Design review of an antibody Fv against an actinomycete SDR family oxidoreductase

The starting design is an antibody Fv that lies across a helix and the neighbouring loop and strands of its target, an SDR family NAD(P)-dependent oxidoreductase from Actinomycetes. All structures and binding effects described here come from computation, not measurement.

Target: MTRTVLVTGGGTGIGRAVAERFAAAGDTVVVTGRRREPLERTAKELGDRVSALVCDSTDADSLTAALPELPARIDVLVNNAGGNTDLDTVG

Starting design: VH: EVQLQQSGAELVRPGASVKLSCKASGYDFTDAVMHWVKQTPVHGLEWIGAIYPRFGLIVYNQKFKGKATLTADISSTTAYMELRSLTSEDSAVYFCISILMETKPHYWGQGTTLTVSS VL: DIVMTQSPSSLAVSAGEKVTLSCKSSQSLLLSINNKNVLAWYQQKPGLSPTLLIYWASTRASGVPDRFTGSGSGTDFTLTITSVQAEDLAVYYCKQSLKSVTFGGGTKLEIK

In silico complex, binder last:
């Protein structure tokens, strides 16, 4: 039974660390971010369980309309790309 | 069977508020994104916003910020849209739309007609 | 914001004819994670709610007749009806949901 985890701002810093932890636990992880190259590099480095969703938005609310386009429904949302600093971590 | 049952037609005066409802059945209410759409003869279909009850995510079309407020009650599997400060330009048919996955059926409610008459 | 432009705004054809409806977006609708164009076509018959015809630009929804074909990619999309039937009298809308949600202005199809 594989969960699908969405991590906003998952290309760098704390978001990347969170994505790595979920992937290591066996979860499927989608990371989002505004810049394609850093985000895709992170996804590749973190392995086959991690996919990149390049998004022109900085928060989870803006992704709402696009969520049905993902290959699986989201079980866990980590909103790391909010209006605060990198100190806005898991949960 | 999946069904979206919208509340009945409304006739209201300018300046009032109205709260439209969309009762969902036949699927896990929290797993789908619920959209709201306005339809008029002049503008066709206009997206108002969406709510995803599982995570409490809400997004609005900028045009409707301040006009529309979306909420959802998981226990009654009902989505709501409140429209405030009504004018004749708010007269329209309003639809709710539930989408679980793009590859699954997109379910539309039957529409609610709102008439704002001075 | 992605602008969706449909053409023509209306047309009338005889039953059995082929029609082609255009939908153009101001930005590419390609979603990189699955390599699909996030473009749907809806049919709205008079007095009824819209129903889904096509998703991901070219995939027919369940139960949709083979005469409906979606095609195109990037910014240019087409809905083709290869042999129009009387029951195809409707307004056809395209919609993008890649960034926010935007509908096209619709194309009204009448049968002579």
């Amino acid at each position: 039974m594989t969960r699908t985890v969405l991590v906003t701002g998952g290309g760098t810093g704390i978001g990347r660390a969170v994505a790595e932890r979920f992937a290591a636990a066996g979860d499927t992880v989608v990371v989002t971010g505004r810049r394609r190259e850093p985000l895709e590099r992170t996804a590749k480095e973190l392995g086959d369980r991690v996919s990149a969703l390049v998004c022109d938005s900085t928060d989870a609310d803006s992704l709402t309309a696009a969520l049905p386009e993902l290959p699986a429904r989201i079980d866990v949302l980590v909103n790391n790309a909010g209006g605060n600093t990198d100190l806005d971590t898991v949960g | 069977e999946v069904q979206l049952q919208q509340s009945g037609a409304e006739l209201v005066r300018p300046g009032a508020s109205v709260k439209l409802s969309c009762k969902a059945s036949g699927y896990d209410f929290t797993d789908a994104v619920m959209h709201w759409v306005k339809q008029t003869p002049v503008h066709g279909l206009e997206w108002i916003g969406a709510i995803y009850p599982r995570f409490g995510l809400i997004v609005y079309n900028q045009k409707f910020k301040g006009k529309a407020t979306l909420t959802a009650d998981i226990s009654s599997t009902t989505a709501y849209m409140e429209l405030r400060s009504l004018t004749s330009e708010d007269s329209a048919v309003y639809f709710c739309i539930s989408i679980l996955m793009e590859t699954k059926p997109h379910y539309w409610g039957q529409g609610t007609t709102l008439t704002v008459s001075s | 914001d992605i602008v969706m432009t449909q053409s023509p705004s209306s047309l009338a054809v005889s039953a059995g004819e082929k029609v082609t409806l255009s939908c153009k977006s101001s930005q590419s609708l390609l979603l990189s994670i699955n390599n699909k164009n996030v473009l749907a076509w809806y049919q709205q018959k008079p007095g009824l709610s819209p129903t889904l015809l096509i998703y991901w630009a070219s995939t027919r929804a369940s139960g949709v007749p083979d005469r409906f074909t979606g095609s195109g990619s990037g910014t240019d999309f087409t809905l083709t009806i290869t042999s129009v039937q009387a029951e195809d009298l409707a307004v056809y809308y395209c919609k993008q949901s890649l960034k926010s949600v935007t509908f096209g202005g619709g194309t009204k199809l009448e049968i002579k």

Numbering is sequential along each chain. Antibody residues are marked VH or VL, and unmarked residues are the target's. CDR-H2 covers a largely hydrophobic patch at Leu67, Ile74, Val76 and Leu77, while CDR-H1 and CDR-H3 meet Pro68 and Arg73. All three VL loops converge on Glu69. Salt bridges join VH Asp31 to Arg73 and VL Lys99 to Asp56.

1. The first round puts leucine in place of VH Phe55, which rests on Ile74, Val76 and Leu77, and methionine in place of VL Leu31, which touches Glu69. Computed binding goes up, and this becomes the working design. VH Leu55 meets Ile74, Asp75 and Val90, while VL Met31 adds Leu53 and Leu70, probably through its longer reach. VH Tyr52 and VL Ser32 gain hydrogen bonds to the target backbone, though CDR-H2 loses contacts at Ala60 and Asp61.

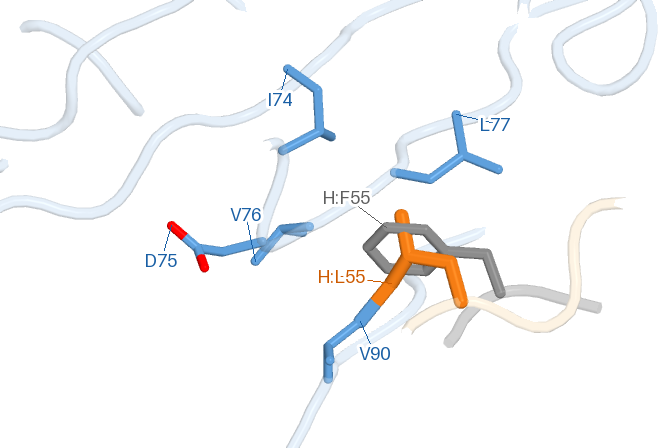
Leucine in place of VH Phe55 near Ile74, Val76 and Leu77, with the old side chain gray, the new one orange and target residues blue. Dashes in these pictures mark polar contacts in a single prediction; the description keeps to bonds found in a majority of the models.

2. Phenylalanine goes in place of both VH Arg54, which lies against Arg73 and hydrogen-bonds to the Gly91 backbone, and VL Met31, which contacts Leu53, Glu69 and Leu70. The calculation strongly disfavors the pair. No reliable complex emerges; rigid rings may fit poorly where flexible chains lay.

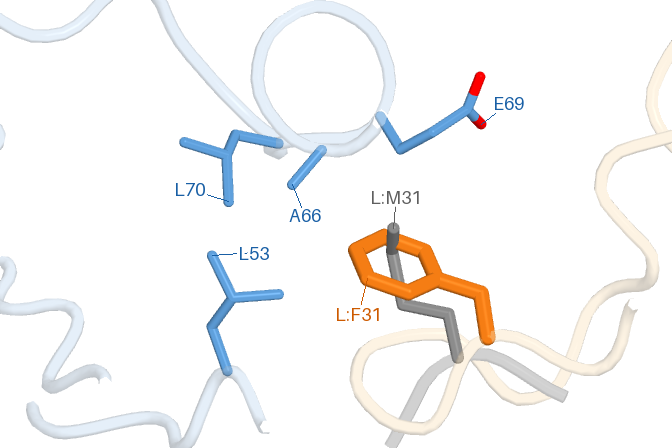
Phenylalanine in place of VL Met31, near Leu53, Glu69 and Leu70.

3. This round tries phenylalanine in place of VH Leu57, against Thr64, and valine in place of VH Ile99, against Pro68. Computed binding goes down sharply. The ring adds Leu67 and Leu77 and the valine keeps Pro68, but VL Ser32 loses its hydrogen bond to Val54. These contacts hardly explain so large a drop.

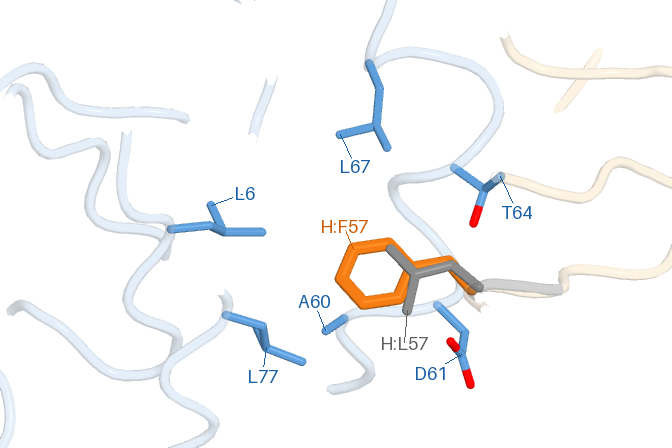
Phenylalanine in place of VH Leu57, near Thr64, Leu67 and Leu77.

4. Tyrosine in place of VH Asp31, the salt-bridge partner of Arg73, comes with alanine in place of VL Val38, which touches Glu69. The result is far inferior by the score, and its placement is uncertain. Removing the charge pair or trimming the packing beside Glu69 could each be responsible.

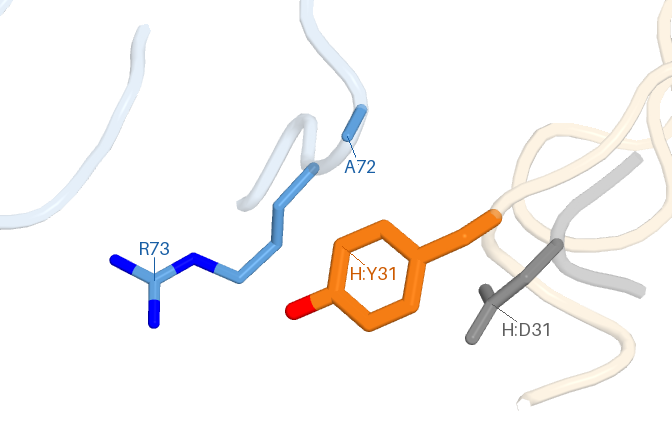
Tyrosine in place of VH Asp31, beside Ala72 and Arg73.

5. VH Val33 sits on Pro68, and VH Met101 spans Leu67, Pro68 and Arg73. Leucine in place of the first and glutamine in place of the second are predicted to diminish binding greatly. The model finds no dependable pose, perhaps because the hydrophobic fit around Pro68 is disturbed.

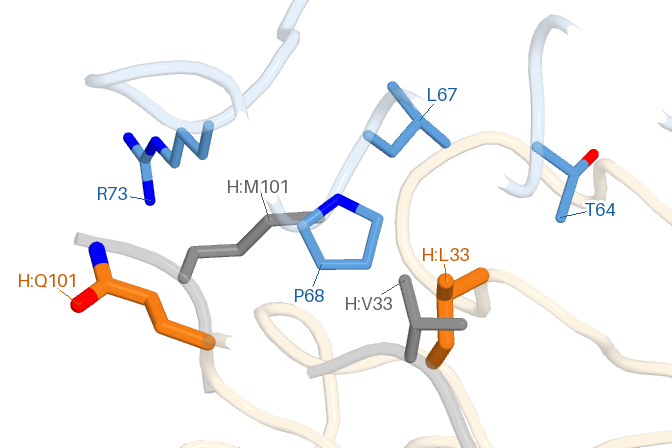
Leucine in place of VH Val33 and glutamine in place of VH Met101, around Leu67, Pro68 and Arg73.

6. Phenylalanine in place of VH Arg54 returns, now with leucine in place of VH Met101; both old residues touch Arg73. The combination is predicted to be highly deleterious. Docking is again uncertain, and since the phenylalanine also appears in round 2, the leucine's own effect is unclear.

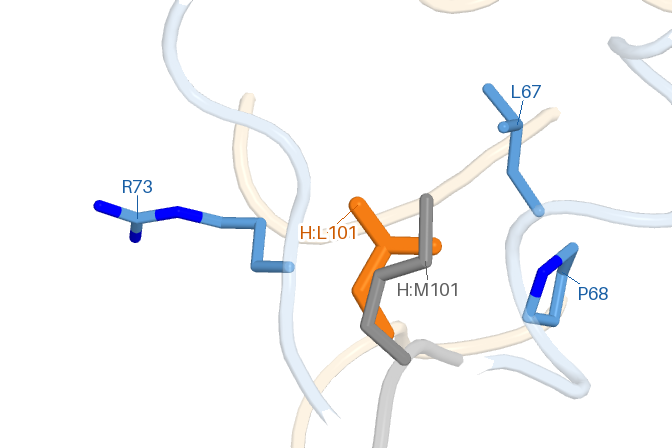
Leucine in place of VH Met101 near Leu67, Pro68 and Arg73, with the variant overlaid on the earlier design's pose.

7. The mutations are lysine in place of VH Arg54, the neighbour of Arg73 and Gly91, and alanine in place of VH Ile58, which grazes Asp61 and Thr64. Computed binding goes down steeply. The lysine forms a salt bridge with Asp75 but drops the Gly91 hydrogen bond and stays near the positive Arg73. The alanine makes no lasting contact, and VH Leu55 leaves Ile74. Arginine's broad hydrogen-bonding group may suit this spot better than either lysine or a ring.

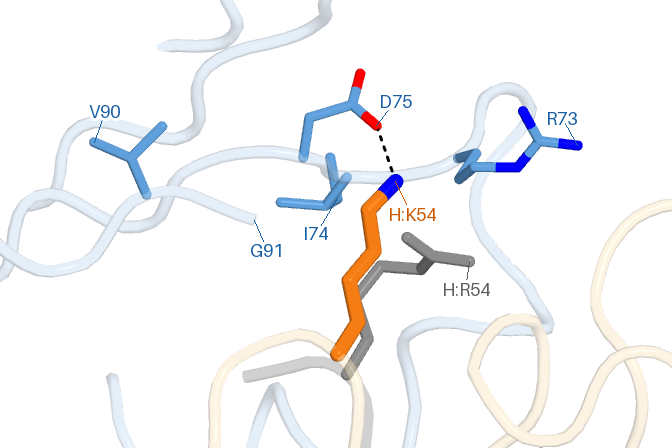
Lysine in place of VH Arg54, near Arg73, Asp75 and Gly91.

8. Two residues touching Glu69 change, with phenylalanine in place of VH Lys104 and isoleucine in place of VL Val38. The calculation disfavors them. The isoleucine keeps its contact, the ring finds no steady partner, and VL Ile33 loses Pro71. Removing a positive charge near Glu69 may contribute.

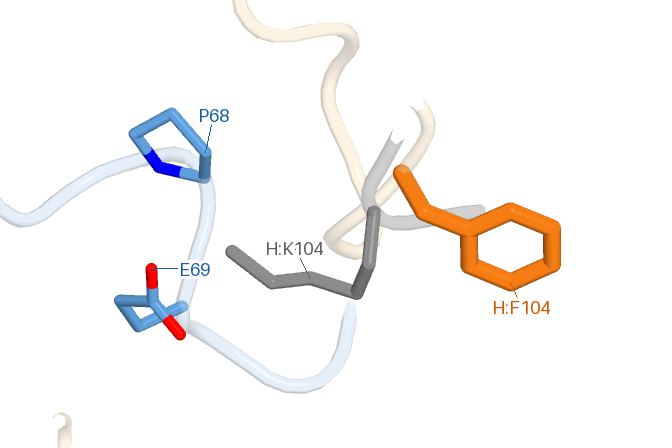
Phenylalanine in place of VH Lys104, near Pro68 and Glu69.

9. Serine goes in place of VH Val33, on Pro68, and arginine in place of VL Lys99, paired with Asp56. By the score this variant is far inferior. No trustworthy pose results. Arginine preserves the charge, so, with round 5, suspicion falls on losing the valine's fit against the proline.

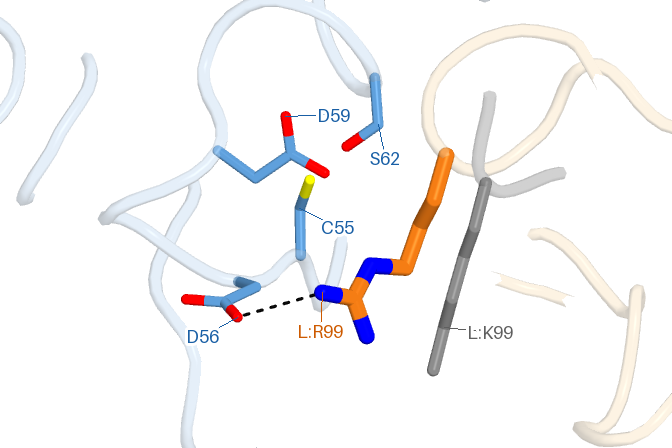
Arginine in place of VL Lys99, near Asp56, Asp59 and Ser62.

10. Alanine in place of VL Ser32, which hydrogen-bonds to the Val54 backbone, accompanies isoleucine in place of VL Val38, beside Glu69. The pair is predicted to diminish binding. The alanine loses hold of the target and VL Ile33 loses Ala52, while the isoleucine still meets Glu69. The missing hydroxyl may matter, though the isoleucine is shared with round 8.

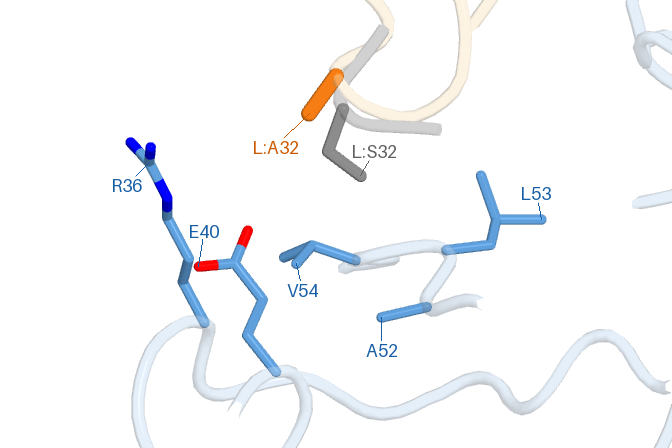
Alanine in place of VL Ser32, near Arg36, Ala52 and Val54.

11. Next come isoleucine in place of VL Ser32, bonded to Val54, and arginine in place of VL Trp56, which hydrogen-bonds to Glu69. They are predicted to be strongly deleterious. The isoleucine lies against Arg36 and the arginine forms a salt bridge with Glu69. That charge pair apparently cannot offset losing the indole and the serine's hydrogen bond.

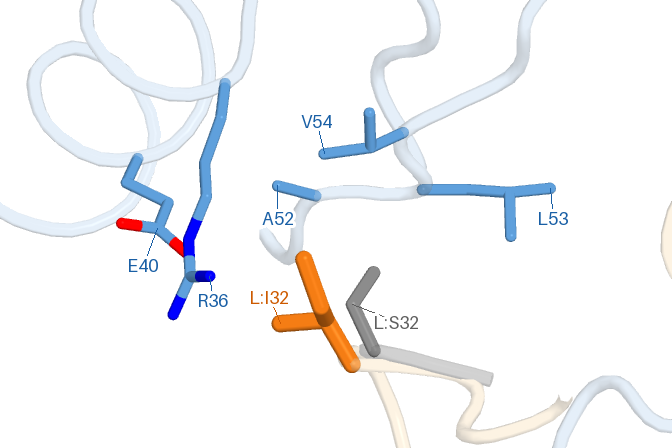
Isoleucine in place of VL Ser32, near Arg36, Glu40 and Val54.

12. Leucine goes in place of both VL Met31, on Leu53, Glu69 and Leu70, and VL Val38, on Glu69. Computed binding goes down a long way, with no convincing complex. The starting design accommodates VL Leu31, so crowding by VL Leu38 seems the likelier cause.

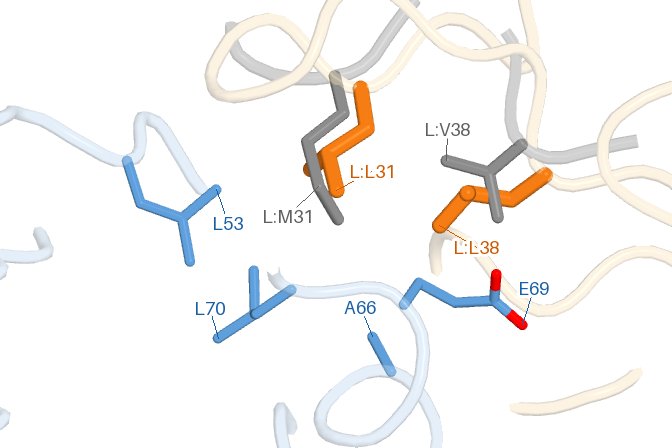
Leucine in place of VL Met31 and VL Val38, near Leu53, Glu69 and Leu70.

13. This round puts lysine in place of VH Ile51, which only brushes Thr64, and leucine in place of VH Val59, which contacts Asp61 and Thr64. The calculation favors the pair, and both enter the working design. The lysine remains peripheral, while the leucine moves to Ser62. VH Leu57 regains Ala60 and Asp61, and VH Ile58 regains its backbone hydrogen bond to Asp61, suggesting that CDR-H2 sits better on the helix.

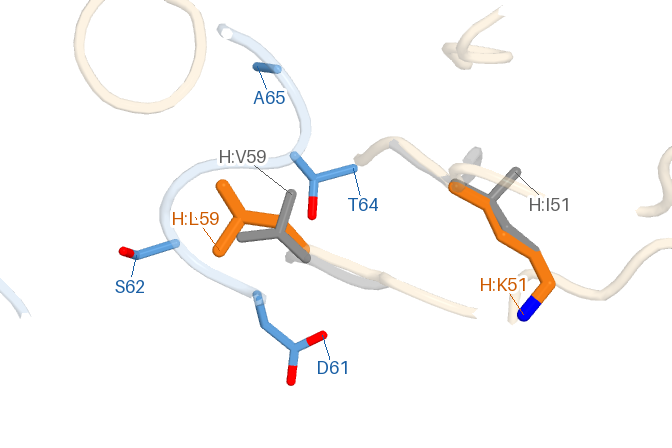
Leucine in place of VH Val59 and lysine in place of VH Ile51, near Asp61, Ser62 and Thr64.

14. VH Tyr52 rests on Leu67 and hydrogen-bonds to the Ile74 backbone, and VH Met101 covers Leu67, Pro68 and Arg73. With isoleucine in place of the tyrosine and glutamine in place of the methionine, the design is far inferior by the score. Its position is unresolved, plausibly because both mutations disturb the cover over Leu67.

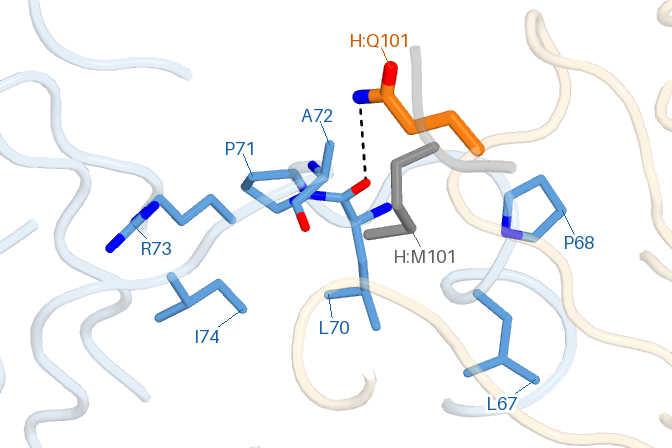
Glutamine in place of VH Met101, near Leu67, Pro68 and Arg73.

15. Alanine in place of VH Leu55, on Ile74 and Asp75, is paired with leucine in place of VL Ser100, which skims Ala65. These mutations are predicted to diminish binding severely, and no reliable pose remains. The alanine may be too short to reach Ile74, or the leucine too bulky beside the helix.

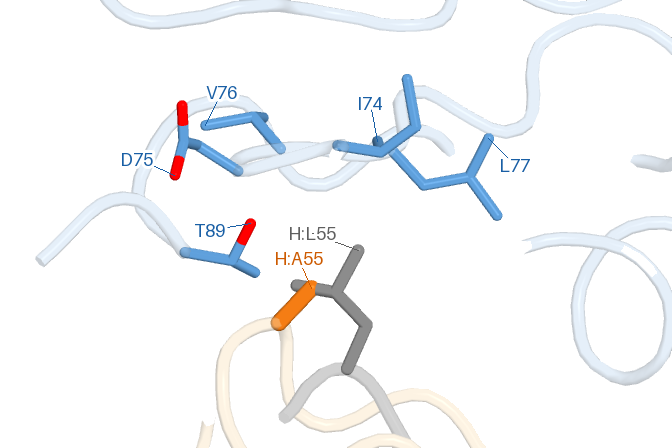
Alanine in place of VH Leu55, near Ile74, Asp75 and Leu77.

16. Glutamate goes in place of VL Ser32, now only lightly touching Ala52, Leu53 and Val54, and tyrosine in place of VL Trp56, bonded to Glu69. Computed binding goes down. The tyrosine retains a hydrogen bond to Glu69. The glutamate pairs with Arg36 but also approaches Glu40, whose repulsion may cancel the benefit.

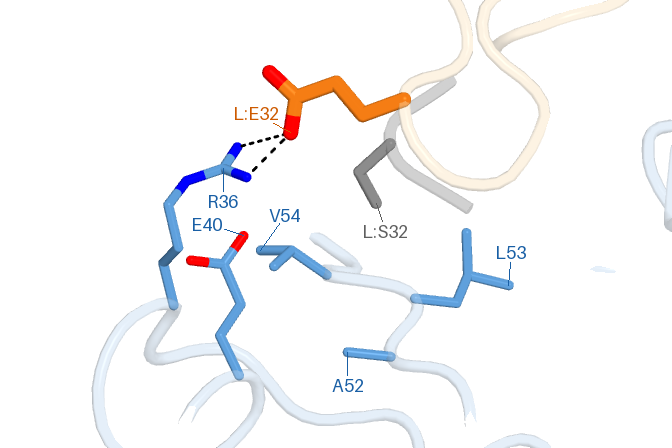
Glutamate in place of VL Ser32, near Arg36 and Glu40.

17. Proline in place of VL Ser97, which grazes Ala65, Ala66 and Glu69, comes with arginine in place of VL Ser100, near Ala65. The change is predicted to be roughly neutral and is not kept. The proline touches Glu69 and the arginine finds no stable partner. Lost contacts at Asp75 and Leu70 may offset any gain.

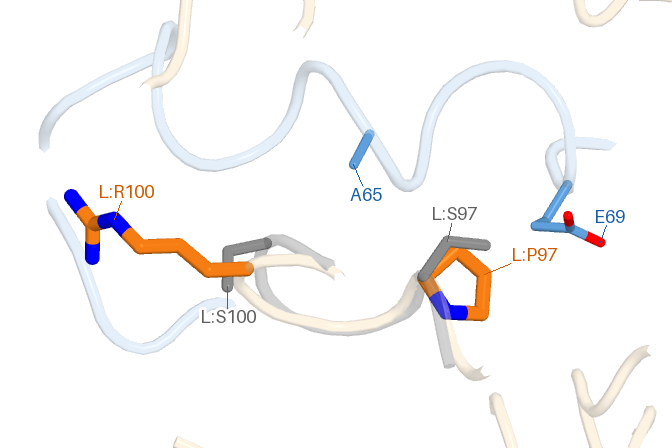
Proline in place of VL Ser97 and arginine in place of VL Ser100, near Ala65 and Glu69.

18. This round tries phenylalanine in place of VH Leu55, on Ile74 and Asp75, and histidine in place of VL Ser32, loosely against Ala52, Leu53 and Val54. Together they are predicted to boost binding, and both are kept. The restored ring covers Ile74, Val76 and Leu77, and VH Leu57 also reaches Leu77. The histidine lies against Arg36 and hydrogen-bonds to it, plausibly engaging it without repelling Glu40. These gains appear to outweigh the lost contacts of VH Tyr52 with Ile74 and VL Ile33 with Pro71.

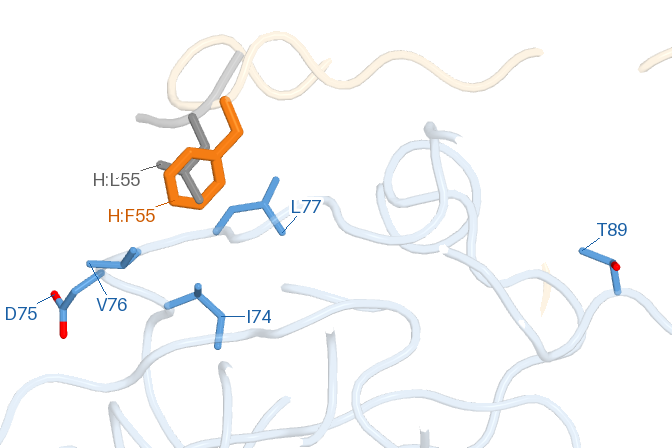
Phenylalanine in place of VH Leu55, near Ile74, Val76 and Leu77.

The round 18 design is the best overall, with a confidently modelled interface and predicted binding far above the start. It differs from the start at VH Lys51, VH Leu59, VL Met31 and VL His32.

Final design: VH: EVQLQQSGAELVRPGASVKLSCKASGYDFTDAVMHWVKQTPVHGLEWIGAKYPRFGLILYNQKFKGKATLTADISSTTAYMELRSLTSEDSAVYFCISILMETKPHYWGQGTTLTVSS VL: DIVMTQSPSSLAVSAGEKVTLSCKSSQSLLMHINNKNVLAWYQQKPGLSPTLLIYWASTRASGVPDRFTGSGSGTDFTLTITSVQAEDLAVYYCKQSLKSVTFGGGTKLEIK

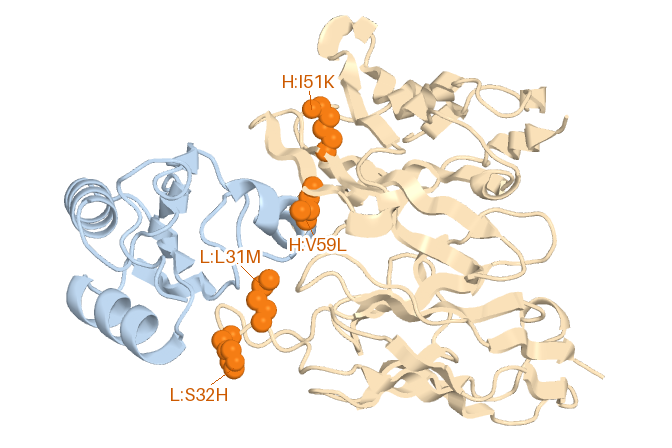
The whole final complex, with the target pale blue, the binder pale orange and side chains that differ from the start as orange spheres.

Every round changes two residues, so preferences at single positions are inferences. The predictions favor hydrophobic cover from Leu67 to Leu77: VH Tyr52 and VH Met101 on Leu67, VH Val33 and VH Ile99 on Pro68, and a large nonpolar side chain at VH 55 on Ile74. Leucines at VH 57 and 59, alongside VH Lys51, suit the helix from Ala60 to Thr64. Around Glu69 they favor flexible VL Met31, compact VL Val38 and hydrogen bonds from VL Asn34, VL Trp56 and VL Ser97. At the edges they favor VL His32 against Arg36, arginine at VH 54, and the original salt bridges to Arg73 and Asp56.

The calculations argue against resizing VH Val33 or VL Val38, replacing VH Met101, shrinking VH 55 to alanine, or placing an acid near Glu40. They also caution against trading an established contact for a new charge pair, since all three variants that form a new salt bridge have lower predicted binding.